Target, glucose 1-dehydrogenase: MRLDGKVVLLTGASSGMGREMALLFAKEGAKVVAVARRKDRLEELSKEAVELNGEVTTLEGDVSKNEDIDKMVDFTMDKYGKIDVLINNAGVLDNFTPVGELTDELWDKVLNINLTAPMKLMRKVLPIMEEQKQGNIINTSSLGGLHGGRAGAAYSASKFGLTGITKNVAYMYAEKGIRCNAICPGGVETEIMSQFQPSEFGMERIMKGTTNNIRSGSGKEIANIALFLASDESSFISGDTIVADAGWSAY

Starting minibinder: PTIDERYALQMLKQEAQFLRAVKIGQKELEEVIAAVARAKNLEEIIDLIVDHNRREIAKLKAEGKPDDDAVNYLQIAIKILQLVKNQ

This is the structural model for those sequences.
Amino acid sequence: MRLDGKVVLLTGASSGMGREMALLFAKEGAKVVAVARRKDRLEELSKEAVELNGEVTTLEGDVSKNEDIDKMVDFTMDKYGKIDVLINNAGVLDNFTPVGELTDELWDKVLNINLTAPMKLMRKVLPIMEEQKQGNIINTSSLGGLHGGRAGAAYSASKFGLTGITKNVAYMYAEKGIRCNAICPGGVETEIMSQFQPSEFGMERIMKGTTNNIRSGSGKEIANIALFLASDESSFISGDTIVADAGWSAY
Amino acid sequence: PTIDERYALQMLKQEAQFLRAVKIGQKELEEVIAAVARAKNLEEIIDLIVDHNRREIAKLKAEGKPDDDAVNYLQIAIKILQLVKNQ
């Protein structure tokens, strides 16, 4: 078991990537606290997570709310007494909105969920990991956190910011036995698309950049990368941004 | 495929992700994907996708409580594809 006995706090657990991470990690012996907003989606996850080597405990929570950030960390500590791995996977799209069409509401929402909430979660969890003298943080960023033409302006800003914080935490906390890495997926099939209401202008521009993209990835393909990064097999890797896009951006 | 054909195909792939996520028109979606795979040129690819989207919009509006987000997405896709066709 690659994660035997490890306690994992995972946000965005009911989405395609997050759901696959929760199931795969529990299969590998982890004790996963799986957080999402959608109770119905958490119930589906619980039904699939039976008879695994580890376990999945679901918890309803909204990363945009300070009370829920406190609740998910406190619940994990109360139940398991440690946090070995934090996975900041919750995120929202920005409808391919270029900066000239952005509302303040969309900007604030995207930055809050994609950037500020991971920062607040890391801020709350890092003292715990320092006391443990061990910790591992994995942030779901994006190709939109490395390149400017993969999403709208708010999403891009939030994911570039998350990539930057990943490198900063990795450097600042290296001597504390804490690692921090980002996964930067290209297109991944996910239910988050159900909220997608594109800018006409933004969609036209961004879709032109997809002509050399040969396929989307699966949530399971991303979960395999997260498993490697969460395991001791990646112990020498910290501060990295791992691109998973079937070669799309390597060009 | 030409660059414009790749663009139209990517538009359909994105639309497929959306329609699967909202669970709308799954049989019709698979039919248009298959038809587009057999298409011989850009005009045929675009016409197949646009005709599919128009039929799906009509079906959604006839349901009495149309999914405004789905109608909006499909309409935007039509507009973009028609711009490509008419260049």

The site on the enzyme combines helix and loop. Met193, Phe196, Pro198, Met203 and Met207 form a nonpolar patch, bordered by acidic Glu200 and Glu204 and a polar stretch from Thr210 to Asn213. The 87-residue binder meets it with helices 1 and 4; every mutation is in the binder, and residues numbered above 87 belong to the target. All structures and effects on binding described here are computed, not measured. Each step alters the incumbent, the best design so far.

The first step is I80T, in helix 4, where the isoleucine rests against the target's Met203 and Glu204. It is predicted to be very harmful. The variant cannot be placed reliably on the target, perhaps because the smaller, more polar threonine covers Met203 poorly.

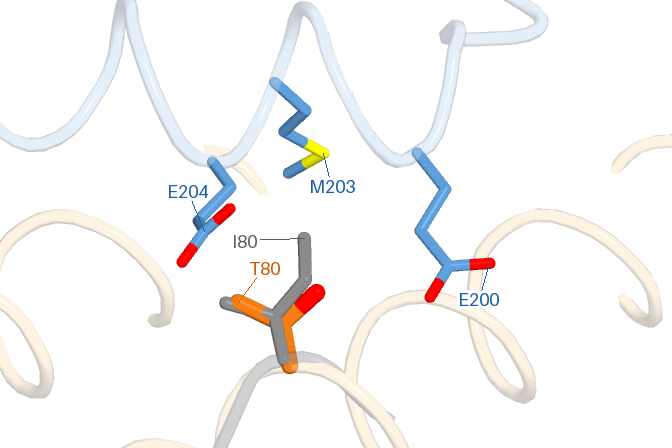
I80T, overlaid on the earlier design's pose, with the old side chain gray, the new one orange and target Glu200, Met203 and Glu204 blue. Each close-up shows one of several predicted models, with close polar atoms joined by dashes; some don't hold up in repeat predictions, and the text doesn't count them.

L83R replaces a helix 4 leucine that has no consistent contact with the target. The mutation is predicted to boost binding greatly, and the variant becomes the incumbent. Arg83 forms salt bridges with Glu200 and Glu204, so the gain probably comes from placing a positive charge beside this acidic pair.

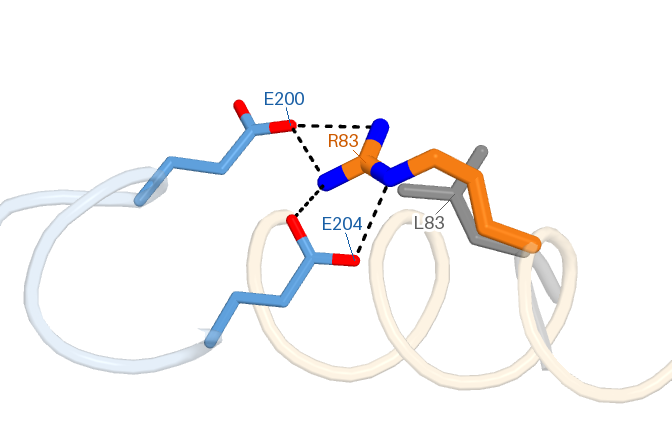
L83R beside target Glu200 and Glu204.

The next step pairs Q10K with R83K. Gln10, in helix 1, lies against Thr210 and hydrogen-bonds to the Asn213 backbone, while Arg83 bridges the glutamates. Together they are predicted to diminish binding sharply. No dependable pose emerges, so the cost of replacing the glutamine cannot be separated from that of shortening the cation.

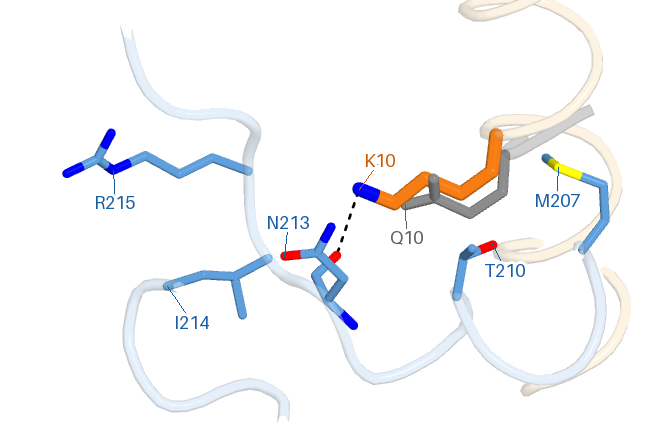
Q10K among target Met207, Thr210, Asn213 and Arg215.

Q14L and F18Y alter helix 1, where Gln14 touches Met207 and Phe18 touches Met193 and Phe196. The pair is predicted to be helpful and is carried forward. Leu14 reaches both Met193 and Met207, Tyr18 keeps only Met193, and the binder's Gln17 also meets Met193. Leucine plausibly suits the methionines better than an amide does, though neither mutation is tested alone.

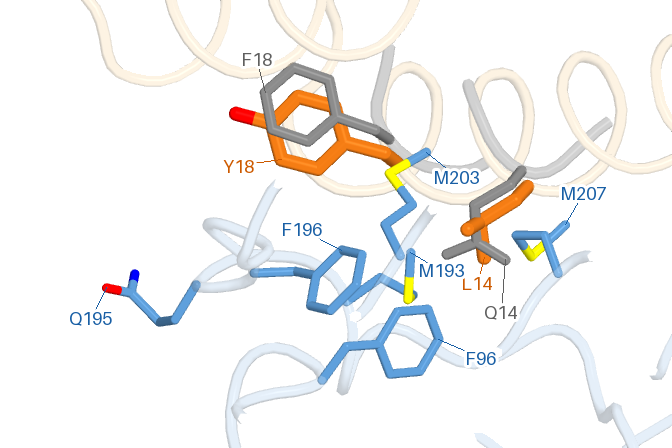
Q14L and F18Y with target Met193, Phe196, Met203 and Met207.

Y7F and Y73F each remove a hydroxyl. Tyr7 hydrogen-bonds to the Glu204 backbone and lies along Met207, Lys208 and Thr211; Tyr73, in helix 4, covers Phe196, Pro198 and Met203. The change is predicted to be harmless but no improvement, so the incumbent stays. Phe7 loses the hydrogen bond and Thr211, while Phe73 keeps its partners, suggesting that the rings matter more than the hydroxyls.

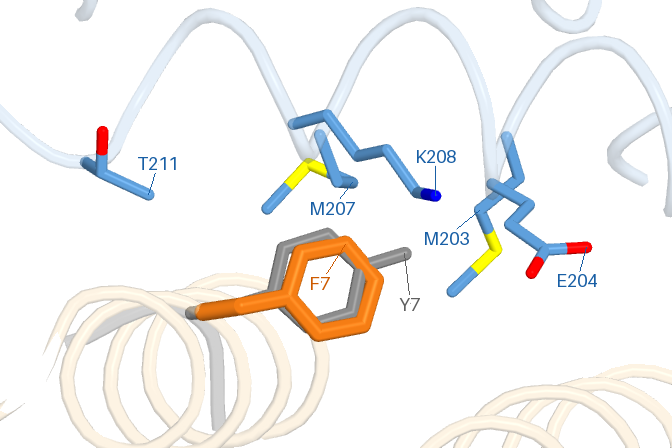
Y7F near target Glu204, Met207, Lys208 and Thr211.

M11L and K79R come next, with Met11 touching Met203 and Met207, and Lys79 leaning on Glu200. This step is predicted to boost binding, and both mutations join the incumbent. Leu11 retains Met207, neighboring Leu14 spreads onto Phe196 and Met203, and Arg79 makes a salt bridge with Glu200. Either the repacking or the charge pairing could be responsible.

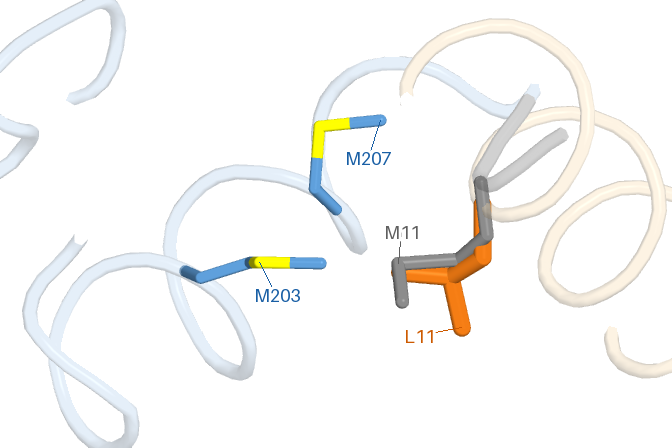
M11L beside target Met203 and Met207.

Q10I and Y73R replace the glutamine bonded to Asn213 and the ring over Phe196, Pro198 and Met203. The combination is predicted to be severely harmful, and it yields no trustworthy pose. Isoleucine cannot supply the side-chain hydrogen bond, and arginine brings charge to a nonpolar surface; either might account for the loss.

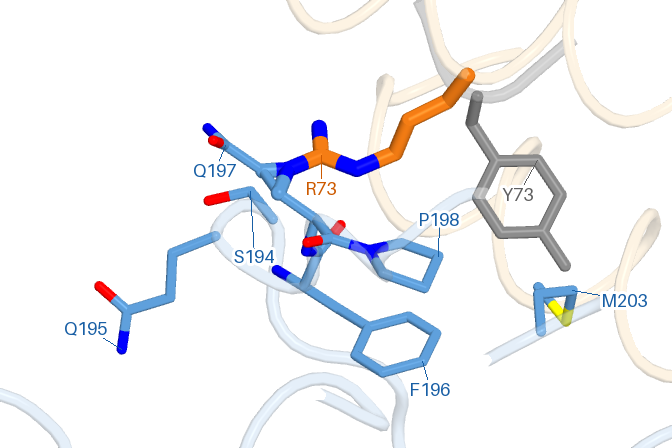
Y73R with target Phe196, Gln197, Pro198 and Met203.

A21W enlarges an alanine lying against Met193 and Ser194, while R83D reverses the charge facing Glu200 and Glu204. Predicted binding is greatly diminished. Trp21 contacts Ile192 and Met193, Leu14 slips off Met193 and Phe196, and Asp83 sits close to both glutamates. Repulsion is a likely cause, although the bulky tryptophan may contribute.

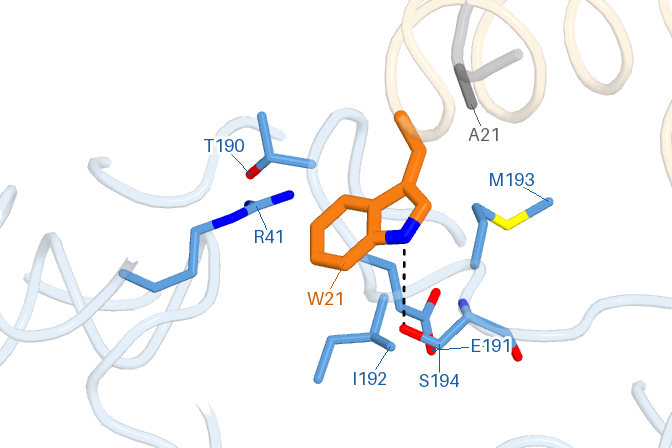
A21W near target Glu191, Ile192, Met193 and Ser194.

R6Y and K13W put aromatics in place of Arg6, which hydrogen-bonds to the Thr211 backbone, and Lys13, which only grazes Arg215 and Ser216. They are predicted to be harmful. Tyr6 still touches Thr211 but lacks the hydrogen bond, a loss that the contact of Trp13 with Ser216 may not repay.

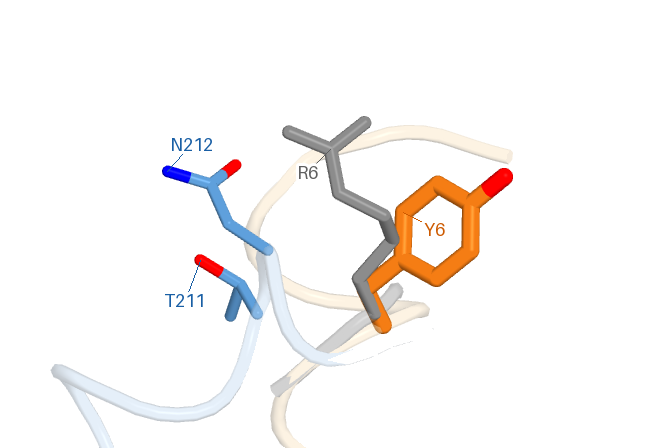
R6Y beside target Thr211 and Asn212.

I80H changes the isoleucine now nestled among Glu200, Met203 and Glu204. This single mutation is predicted to diminish binding steeply. His80 keeps those neighbors and even hydrogen-bonds to the Glu200 backbone, but Leu14 and Tyr73 lose Met203, and Tyr7 loses its bond to Glu204. Taken with I80T, this suggests that the surrounding packing depends on isoleucine's shape and nonpolar character.

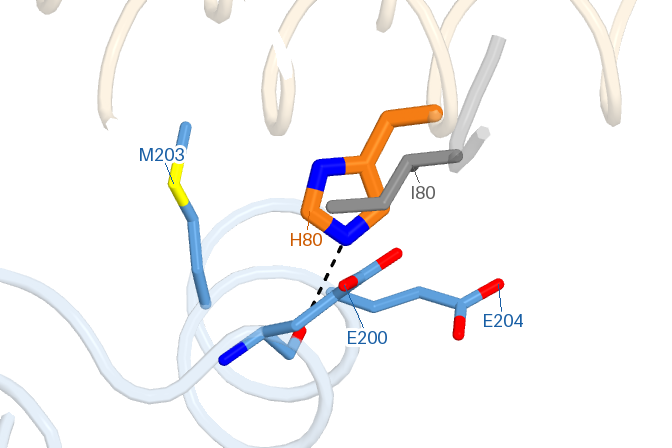
I80H among target Glu200, Met203 and Glu204.

In Q10L with Y18W, the outgoing residues are the glutamine bonded to Asn213 and a tyrosine that now merely brushes Met193, Ser194 and Phe196. The step is predicted to be very harmful. Trp18 gains a hydrogen bond to the Phe196 backbone, but Leu10 touches Thr210 and Thr211 without bonding to Asn213, and Arg6 lets go of Thr211. Each replacement of Gln10 has fared badly, which points to its amide, though always alongside another mutation.

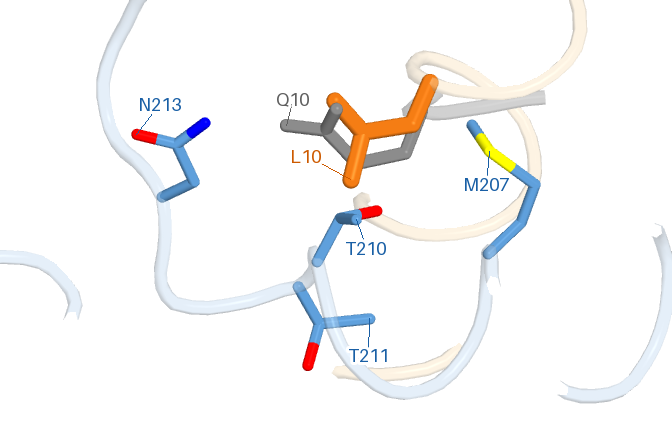
Q10L with target Met207, Thr210, Thr211 and Asn213.

I3Q, at a residue scarcely reaching Thr211, is combined with Y73F over the nonpolar patch. The predicted effect is neutral, and neither is kept. Gln3 hydrogen-bonds to Thr211, Arg6 shifts its bond from Thr211 to Asn212, and Phe73 sits as tyrosine did. Polar bonds at the rim may gain little over bonds to water.

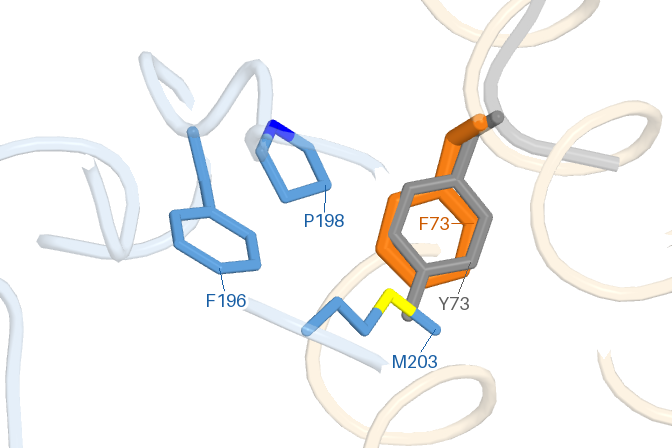
Y73F against target Phe196, Pro198 and Met203.

A21L and R79V change the alanine beside Met193 and Ser194 and the arginine paired with Glu200. They are predicted to diminish binding greatly. Val79 touches Glu200 without a salt bridge, Leu21 adds Glu191, and Leu14 loses Phe196 and Met203. The missing charge, crowding at position 21, or both could explain the result.

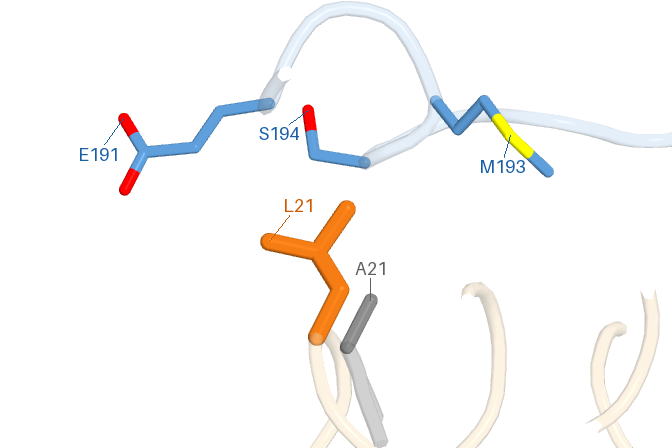
A21L near target Glu191, Met193 and Ser194.

K13E reverses a charge at the fringe of Arg215 and Ser216, while Y73F again trims the ring covering Phe196, Pro198 and Met203. The pair is predicted to be harmless, without displacing the incumbent. Phe73 holds the same contacts, and Glu13 approaches Glu189 at no evident cost, perhaps because solvent screens the like charges.

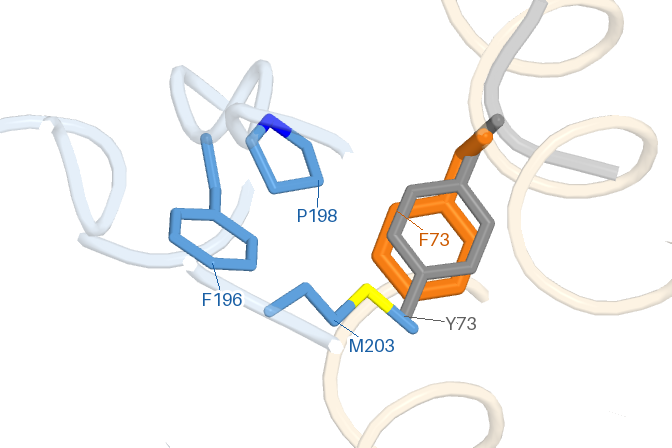
Y73F and the target's Phe196, Pro198 and Met203.

Y7W enlarges the ring that lies on Met207 and Lys208 and bonds to the Glu204 backbone. Binding is predicted to diminish. Trp7 keeps both packing partners, adds Thr211 and bonds to the Met207 backbone instead. These contacts do not readily explain the loss, though the larger ring may fit less comfortably.

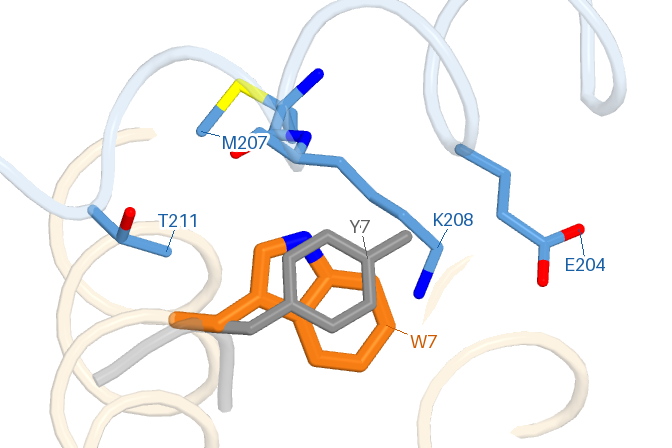
Y7W with target Glu204, Met207, Lys208 and Thr211.

D69P and I76M both fall in helix 4, where Asp69 hydrogen-bonds to Gln197 and Ile76 touches Glu200. Predicted binding is essentially unchanged, and the incumbent stands. Pro69 hardly reaches Gln197, Met76 extends to Pro198 and Met203, and Arg6 loses its bond to Thr211. Both positions may be tolerant, or gains and losses may cancel.

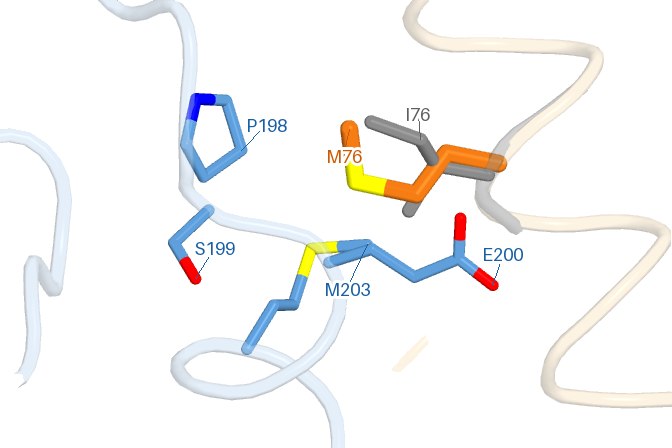
I76M near target Pro198, Glu200 and Met203.

Y7D and D69Q replace the ring on Met207 and Lys208 and the aspartate bonded to Gln197. This step is predicted to be highly harmful. Asp7 forms a salt bridge with Lys208 and a hydrogen bond to Thr211, and Gln69 bonds to Gln197 and the Ser194 backbone. The new polar links probably cannot make up for the lost aromatic cover on Met207.

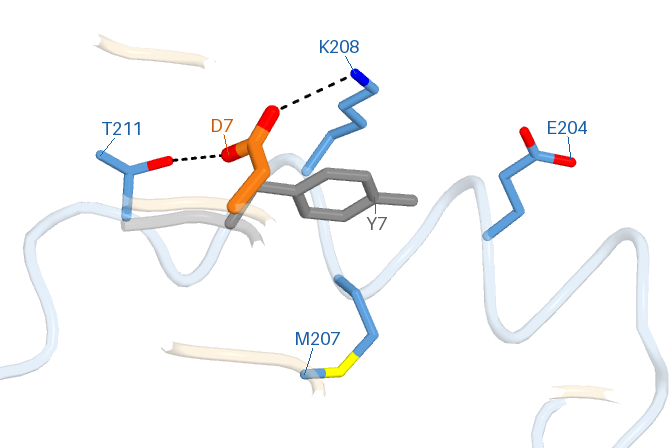
Y7D among target Glu204, Met207, Lys208 and Thr211.

K13A shortens the lysine skimming Arg215 and Ser216, and V50I alters a helix 3 valine with no lasting target contact. The mutations are predicted to be harmless but bring no gain, and are dropped. Neither new residue engages the target, consistent with both lying outside the working interface.

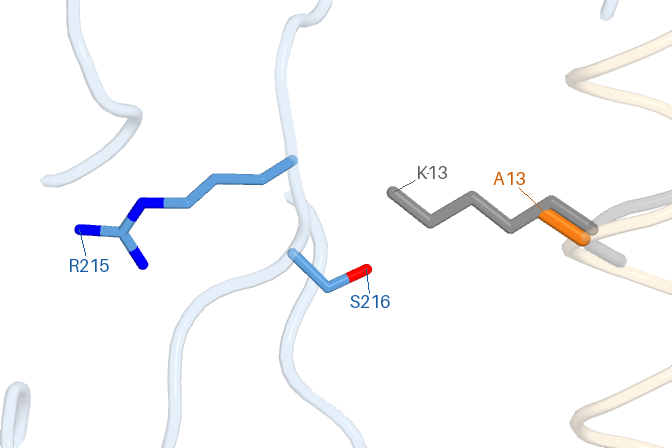
K13A beside target Arg215 and Ser216.

The best design overall carries M11L, Q14L, F18Y, K79R and L83R, and is predicted to bind far better than the start.

Its sequence: PTIDERYALQLLKLEAQYLRAVKIGQKELEEVIAAVARAKNLEEIIDLIVDHNRREIAKLKAEGKPDDDAVNYLQIAIRILQRVKNQ

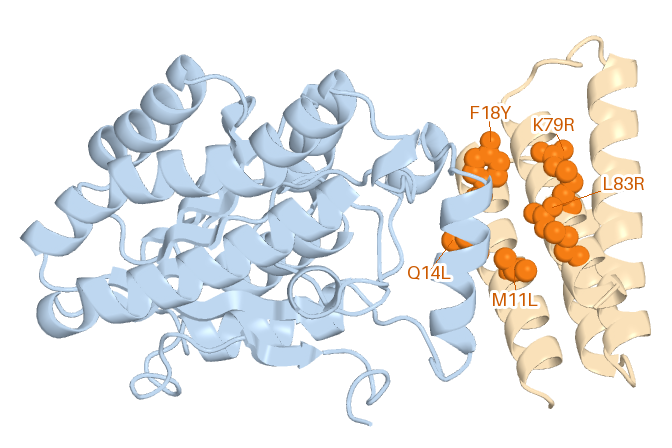
The whole final complex, with the target pale blue, the binder pale orange and side chains that differ from the start as orange spheres.

Against this target, the predictions favor a nonpolar center with positive charge beside it. Leu11, Leu14 and Ile80 cover the methionine-rich patch, helped by rings at positions 7 and 73, where tyrosine and phenylalanine serve about equally. Arg83 facing Glu200 and Glu204 is the clearest single gain, and Arg79 pairs with Glu200 as well. Along the polar stretch, the favored designs keep Arg6 and Gln10, which can hydrogen-bond to the target's backbone. Positions 3, 50, 69 and 76 appear more forgiving, as does 13 with alanine or glutamate. The predictions disfavor threonine or histidine at 80 and tryptophan at 7. On the weaker evidence of paired mutations, they also disfavor acid at 7 or 83, arginine at 73, bulk at 21, and the loss of Gln10 or of the charge at 79.